The target is the DNA translocase FtsK from an uncultured Cohaesibacter species.

Target sequence: MASAELNSPAEDRQEDMFQPKEEQATPQCPPSDKVLKIAARAAITSERKASTSFVQRRLNIGYNRAASIIEDLEQEGFISPPNHVGKRQILQSENHPT

Starting nanobody, numbered sequentially along the chain: QVQLQESGGGSVQPGGSLTLSCAASGYISEDSFMGWFRQAPGKENEGVAAIDLRFGVSTYADSVKGRFTISRDNAKDTVYLRMNSLKPEDTAIYYCASITFDEEINRNRYYWGQGTQVTVSS

A model of the two together, with the target as the first chain:
């Protein structure tokens, strides 16, 4: 049944849809956290939501990564510290595009 | 499957200007972000600018605010980074990136290009 002749061409033809090698054009250093932080700034500004859970859902990342991003943005002055009920204000990343 | 191709890099003197272009091929949903990050020799990657494609909202790293402008071509999936008042500290490889929602797996995917070198020196 599984004969020896197949080891040449048949395997390549049948396996090509399970080998996602097409994305090798990526750079050497995947920069996801740095790009995520800039994207988080844009998302927070667009929807006026500055919670860790919003960042978590909008960027589809885990809680700890989202919390780390939120802490960085607070330290950079993009968002306020949480008040006593845990809400944060967006401290201006003005963008009047167009 | 999204492919990004940067262009427009080069060498300029301090105070000069360059505009980078990023052409995207493939489907980019309106919920995507596009933007730029950079890596200088011996330094960590740094996010530079991003634009929320749905709302058109742009954001910038503090180190480039007021000097760099990200924009989008309405007719094409092309994003630009206009860089003014360039400094030696801006010397880096600049990468275009996208966070694109992939409906088949119901989550975002990252794409980025090959990078384009920007050198600012006298």
């Amino acid at each position: 049944m599984a004969s020896a002749e197949l080891n040449s061409p048949a395997e390549d033809r049948q396996e090509d849809m399970f080998q996602p090698k097409e994305e090798q054009a990526t750079p050497q250093c995947p920069p996801s956290d740095k790009v995520l932080k800039i994207a988080a700034r844009a998302a927070i500004t667009s929807e006026r939501k500055a919670s860790t859970s919003f960042v978590q859902r909008r960027l589809n990342i885990g809680y700890n990564r989202a919390a780390s991003i939120i802490e960085d943005l607070e330290q950079e002055g993009f968002i306020s510290p949480p008040n006593h009920v845990g809400k944060r204000q967006i401290l201006q990343s003005e963008n009047h595009p167009t | 499957q999204v492919q990004l191709q940067e262009s427009g890099g080069g060498s300029v003197q301090p105070g000069g200007s360059l505009t980078l272009s990023c052409a995207a091929s493939g489907y980019i949903s309106e919920d995507s972000f596009m933007g730029w990050f950079r890596q200088a020799p011996g330094k960590e990657n740094e996010g530079v600018a991003a634009i929320d494609l749905r709302f058109g909202v742009s954001t910038y790293a503090d180190s480039v605010k007021g000097r760099f402008t990200i924009s989008r071509d309405n007719a094409k999936d092309t994003v630009y980074l206009r860089m003014n008042s360039l400094k030696p500290e801006d010397t880096a490889i600049y990468y275009c990136a996208s966070i694109t929602f992939d409906e088949e797996i119901n989550r975002n995917r990252y794409y980025w290009g090959q990078g384009t070198q920007v050198t600012v020196s006298s």

All structures and binding effects here are computed rather than measured.

How is binding affected by the nanobody edits F33Y in CDR1 and V57L and T59D in CDR2?

Result: Very negatively, by prediction, so the starting design remains the baseline. Binder F33 originally rests against target A39, A42, A43, R58 and L59, while binder V57 and T59 line the target helix from I38 to S46. The mutant cannot be placed reliably, and no single edit can be blamed.

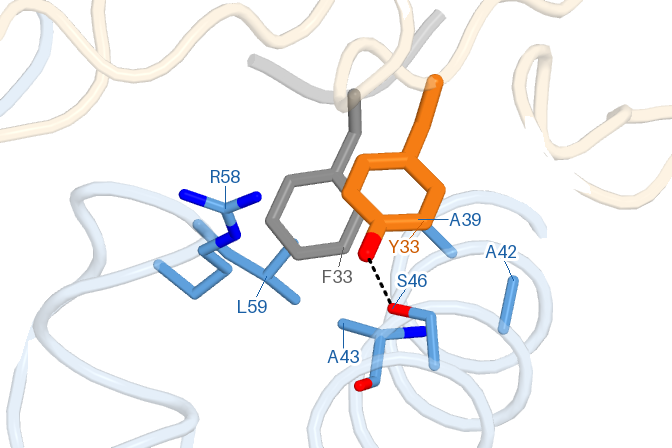
F33Y is shown with the old side chain gray, the new one orange, and target residues including A39, A42, A43 and R58 blue. In every panel, a dashed line is a polar contact in that particular model; the text goes by what most predictions agree on, which may be fewer bonds.

What's the verdict on D52Y, F55S and V57Q, all in CDR2?

Result: Unfavourable, with much weaker predicted binding. All three original residues touch target S46, binder D52 through a hydrogen bond. Disturbing this cluster may be costly, but the mutant has no dependable pose to show how.

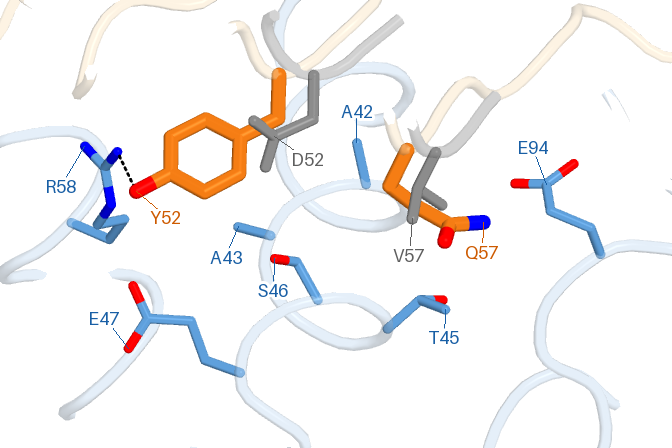
V57Q and D52Y appear beside target A42, T45, S46 and R58.

Does D52F alone improve binding to the target?

Result: No, it is predicted to make binding worse. The hydrogen bond to target S46 gives way to simple packing. A large, nonpolar ring is probably a poor partner for this small hydroxyl.

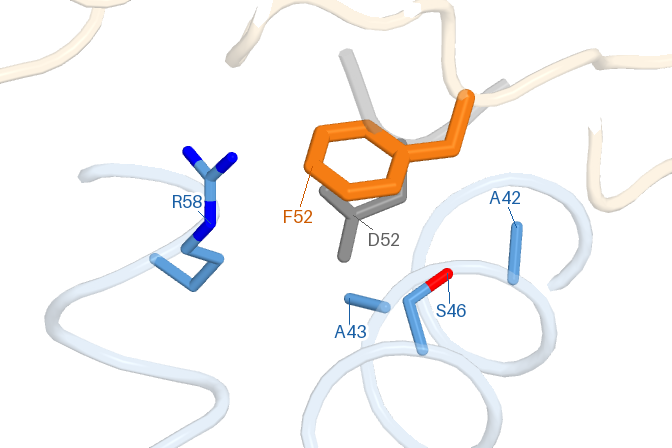
D52F is shown with target A42, A43, S46 and R58.

How is binding affected by S58T in CDR2 with N108Q and Y110F in CDR3?

Result: Positively, in the prediction, and this mutant becomes the baseline. Binder F110 touches target P31 and V35 as well as L36, a nonpolar patch that plausibly suits a ring without a hydroxyl. Binder 108 trades a hydrogen bond to the target R58 backbone for one from its own backbone to target N60, while binder T58 makes no lasting contact. The edits share the credit.

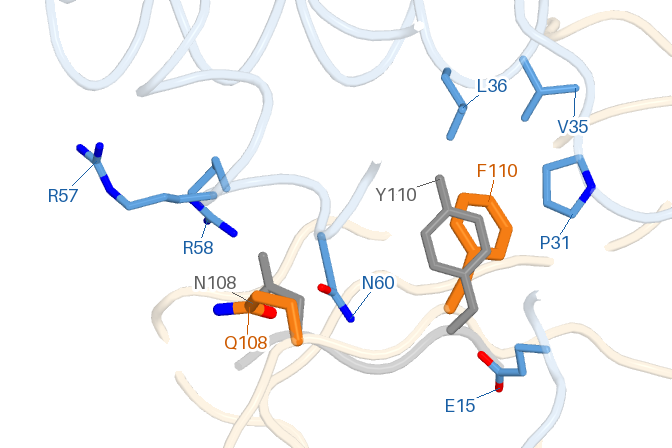
Y110F and N108Q are drawn with target P31, V35, L36, R58 and N60.

What's the verdict on D52V?

Result: Neutral. Predicted binding is about the same, and the edit is not kept. Valine gives up the hydrogen bond to target S46 but meets target A42, while binder F33 picks up target A39 and L59. The added packing may offset the lost bond.

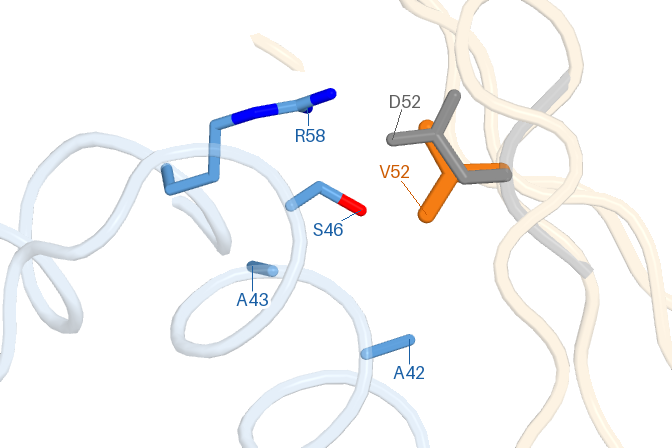
D52V appears with target A42, A43, S46 and R58.

Does F33D improve binding to the target?

Result: No, computed binding is far worse. The ring lay against target A42, A43 and R58, and with aspartate no convincing complex emerges. Despite the nearby arginine, burying a charge against two alanines probably costs too much in lost hydration.

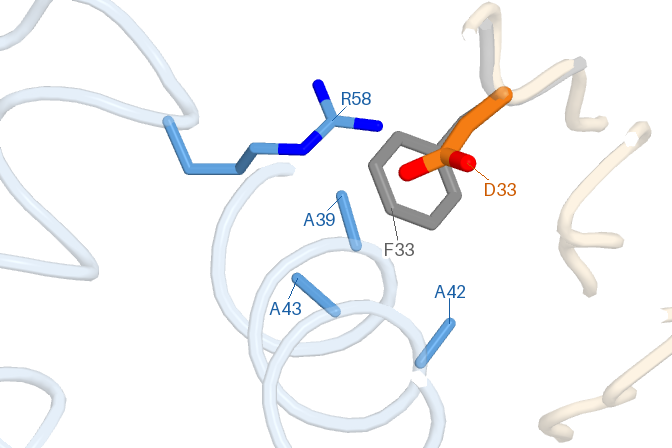
F33D is shown beside target A39, A42, A43 and R58.

How is binding affected by D31Y and F33E in CDR1 with F110K?

Result: Very negatively, as modelled. In the baseline, the backbone of binder D31 hydrogen-bonds to target R58, and both phenylalanines cover largely nonpolar surfaces. Charges probably suit those surfaces poorly, though the mutant's placement is too uncertain to tell.

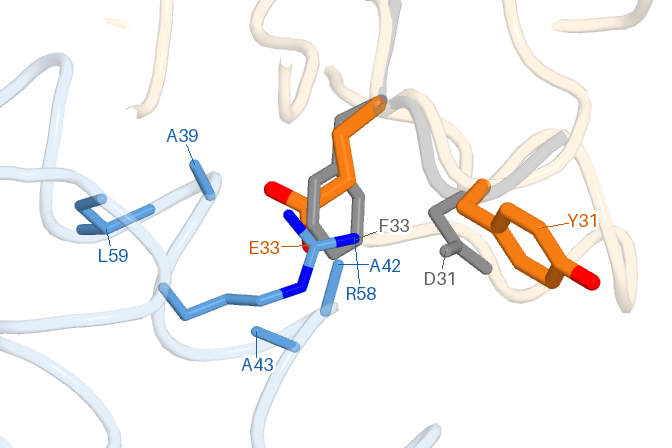
F33E and D31Y are drawn with target A42, A43, R58 and L59.

What's the verdict on F33W with V57Y?

Result: Unfavourable, with far weaker binding expected. Binder Y57 keeps target T45 and S46 and adds H96, but binder W33 touches only target A39, leaving A42, A43 and R58. Tryptophan may be too bulky for this spot, although either edit could contribute.

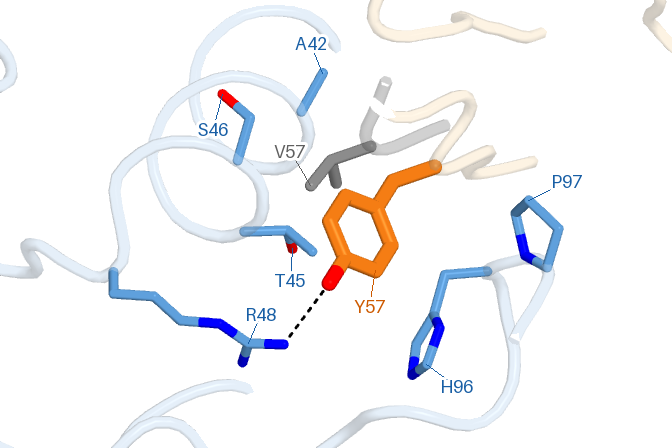
V57Y appears among target T45, S46, H96 and P97.

Do the CDR3 edits I99R and R109K improve binding to the target?

Result: No, they make predicted binding far worse. Binder I99 only grazes target A39, R58 and L59, and binder R109 has no regular partner, so the contacts explain little. A new arginine near target R58 might be repelled, but there is no reliable pose to check.

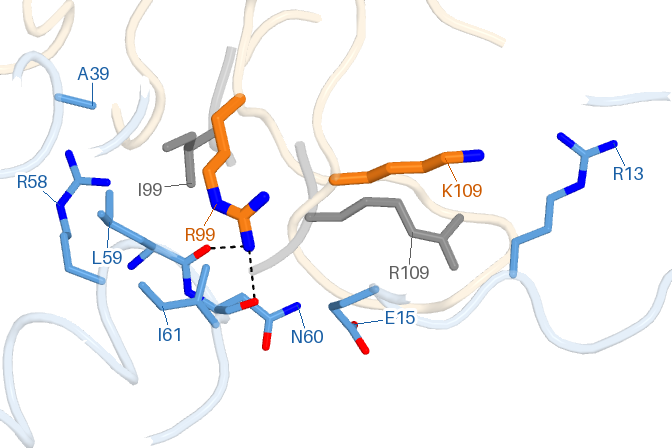
I99R and R109K are shown with target E15, A39, R58 and L59.

How is binding affected by S32F, V57L and R109D, one in each CDR?

Result: Very negatively, by computation, with no trustworthy placement of the nanobody. Binder S32 merely brushes target R58, so of the three only V57 was well engaged, against target T45 and S46. Leucine might fit there poorly, but the cause is unresolved.

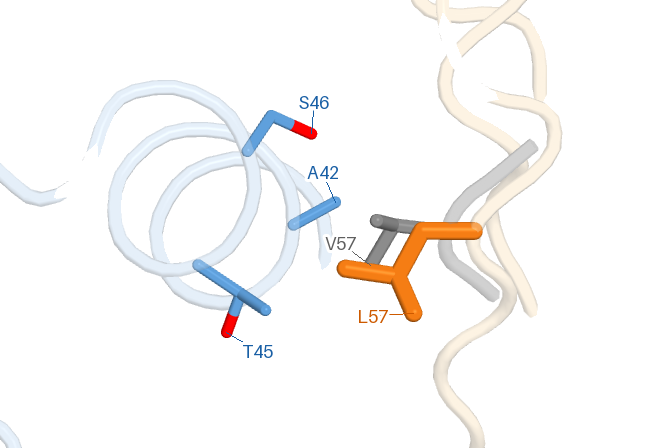
V57L is drawn beside target A42, T45 and S46.

What's the verdict on F33I with F55D?

Result: Favourable: predicted binding improves, and both edits enter the baseline. Binder I33 sits against target A39, A43 and R58, staying hydrophobic with less bulk. Binder D55 still packs against target S46 and adds a hydrogen bond to it, while binder D52 gains a salt bridge to target R58. Either edit, or both, could be responsible.

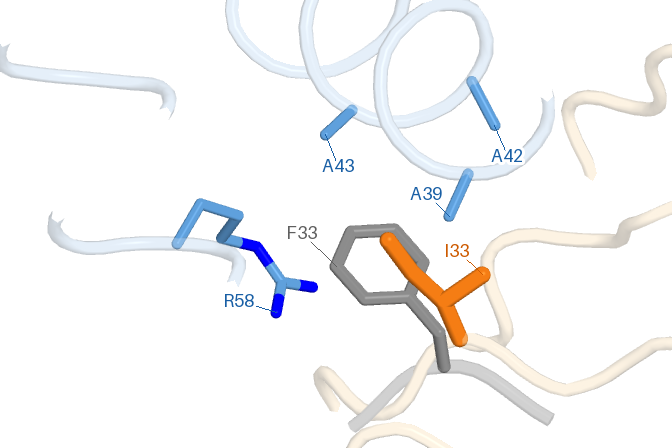
F33I appears with target A39, A42, A43 and R58.

Do T58V and F110T improve binding to the target?

Result: No, they make modelled binding worse. In this baseline, binder T58 shares a backbone hydrogen bond with target N95, which valine does not retain. Binder T110 reaches only target P31, losing V35 and L36, probably because threonine is too small and polar to cover that patch. Both losses may matter.

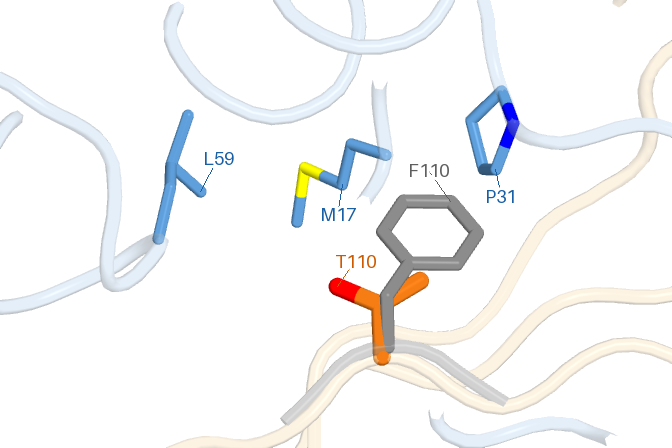
F110T is shown with target M17, P31 and L59.

How is binding affected by S32D, V57Q and the CDR3 edit R107S?

Result: Very negatively, according to the prediction. Binder V57 nestles among target A42, T45, S46, E94 and H96, whereas glutamine keeps only T45, and the neighbouring backbone bond to target N95 disappears. Binder D32 stays peripheral, and binder S107 hydrogen-bonds to target N60 where arginine packed. V57Q is the likeliest cause, though it is not isolated.

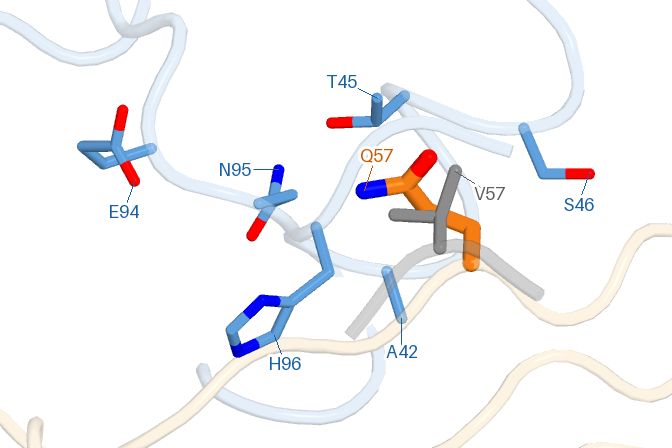
V57Q is drawn among target T45, S46, E94, N95 and H96.

What's the verdict on D52V in the present baseline?

Result: Favourable: computed binding improves, and the mutant becomes the baseline. Valine packs against target A42 and S46, giving up the hydrogen bond to S46 and the salt bridge to target R58. Binder R54 also loses its salt bridge to target E47, while binder Q108 gains a hydrogen bond to target R58. The same edit was neutral before F33I and F55D, so context matters. Perhaps binder D55 now satisfies the serine, making a second aspartate dispensable.

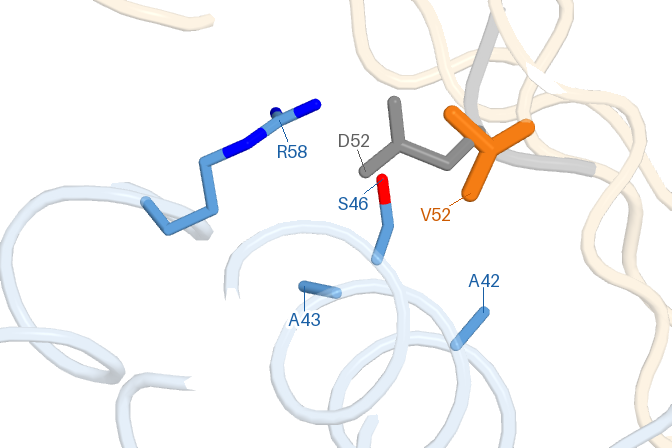
D52V is shown beside target A42, A43, S46 and R58.

Does F110L improve binding to the target?

Result: No, it is predicted to be roughly neutral, so phenylalanine stays. Leucine keeps target P31, exchanges L36 for L6, and forms a backbone hydrogen bond with target A4. Binder Y111 and W112 also engage the target's N-terminal stretch. Another sizeable hydrophobic residue seems acceptable here, but the new contacts bring no net gain.

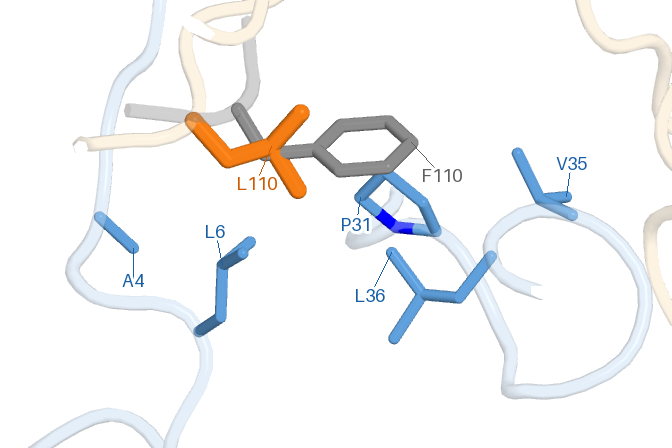
F110L appears with target A4, L6, P31 and L36.

How is binding affected by T58N, R107Y and F110N?

Result: Negatively, as computed. Binder N58 lacks the backbone bond to target N95, binder Y107 only skims target N60, and binder N110 leaves target P31 and L36. A polar amide probably suits that patch badly, but all three positions lose contact.

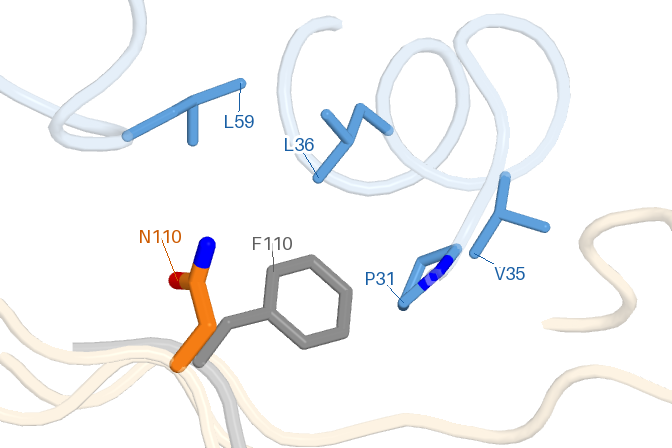
F110N is drawn with target P31, V35, L36 and L59.

What's the verdict on T59V?

Result: Neutral. Expected binding is essentially unchanged, and threonine stays. The similarly shaped valine still packs against target I38, R41 and A42, but loses the hydrogen bonds to target R41 and E94. Shape appears to matter more here than the hydroxyl.

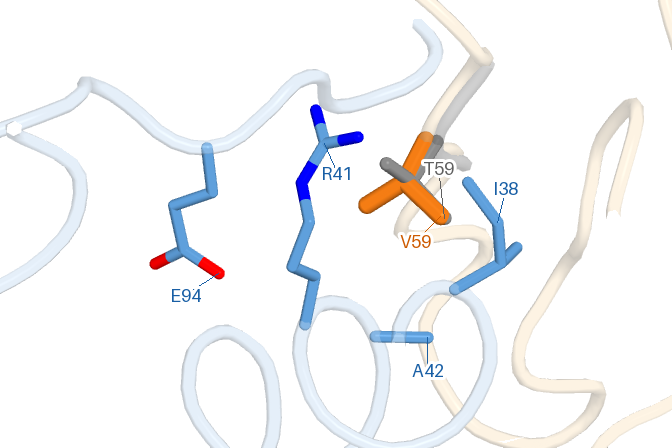
T59V is shown with target I38, R41, A42 and E94.

Do I33Y, D55N and R107G improve binding to the target?

Result: No, they make predicted binding worse. Binder Y33 keeps target A43 and R58, even adding a hydrogen bond to the latter, and binder N55 still bonds to target S46. Glycine loses the packing against target N60. That loss, a more flexible CDR3, the larger ring or the altered charges could each contribute.

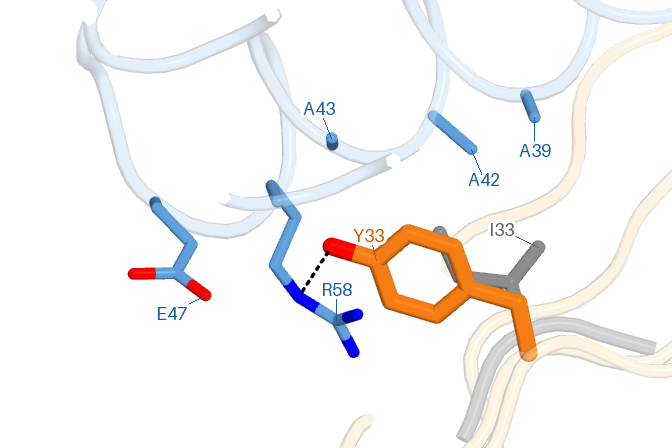
I33Y appears beside target A39, A42, A43 and R58.

How is binding affected by G56W, V57Y and T59R in CDR2?

Result: Very negatively, as modelled. Binder R59 gains a hydrogen bond to target T45, but loses target I38 and E94 and brings its positive charge close to target R41. Binder Y57 loses target H96, binder W56 makes little contact, and the backbone bond to target N95 goes. Repulsion and crowding are both plausible.

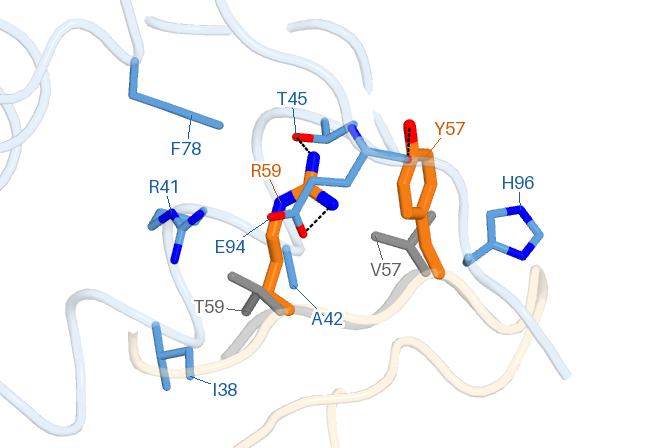
T59R and V57Y are drawn with target I38, R41, T45, E94 and H96.

The best design carries F33I, D52V, F55D, S58T, N108Q and Y110F. It is predicted to bind far better than the starting nanobody, with a confidently modelled interface.

Final sequence: QVQLQESGGGSVQPGGSLTLSCAASGYISEDSIMGWFRQAPGKENEGVAAIVLRDGVTTYADSVKGRFTISRDNAKDTVYLRMNSLKPEDTAIYYCASITFDEEINRQRFYWGQGTQVTVSS

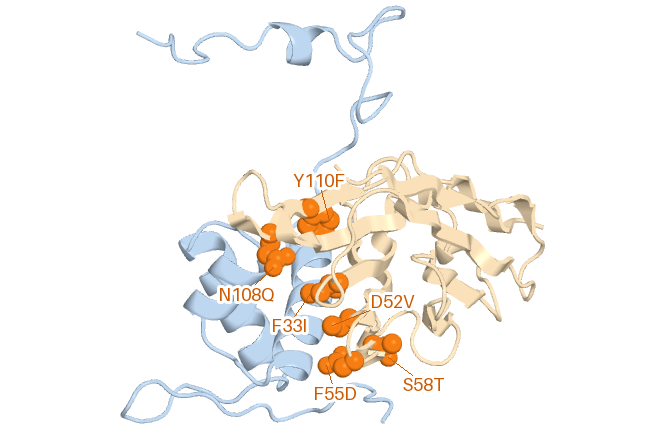
The whole final complex is shown with the target pale blue, the binder pale orange, and side chains that differ from the start as orange spheres.

Against this target, the predictions favour compact side chains along the helix from I38 to S46. Binder position 33 suits a moderately sized hydrophobic residue, such as isoleucine, against target A43 and R58. Valine suits binder 52 once I33 and D55 are present, with D55 hydrogen-bonding to target S46. Binder 57 is best left as valine, although its replacements all come with other edits, and binder 59 accepts threonine or valine.

In CDR3, the predictions favour phenylalanine or leucine at binder 110, against the nonpolar surface around target P31. Binder R107 and Q108 appear worth keeping for their contacts around target R58 and N60. Unedited framework residues, including binder F37, N45 and W112, hold the target stretch from Q28 to V35.

The clearest things to avoid are aspartate at binder 33 and a bulky ring at 52. Combined edits also argue against tryptophan or tyrosine at binder 33, charges at 59 or 99, and polar or charged residues at 110.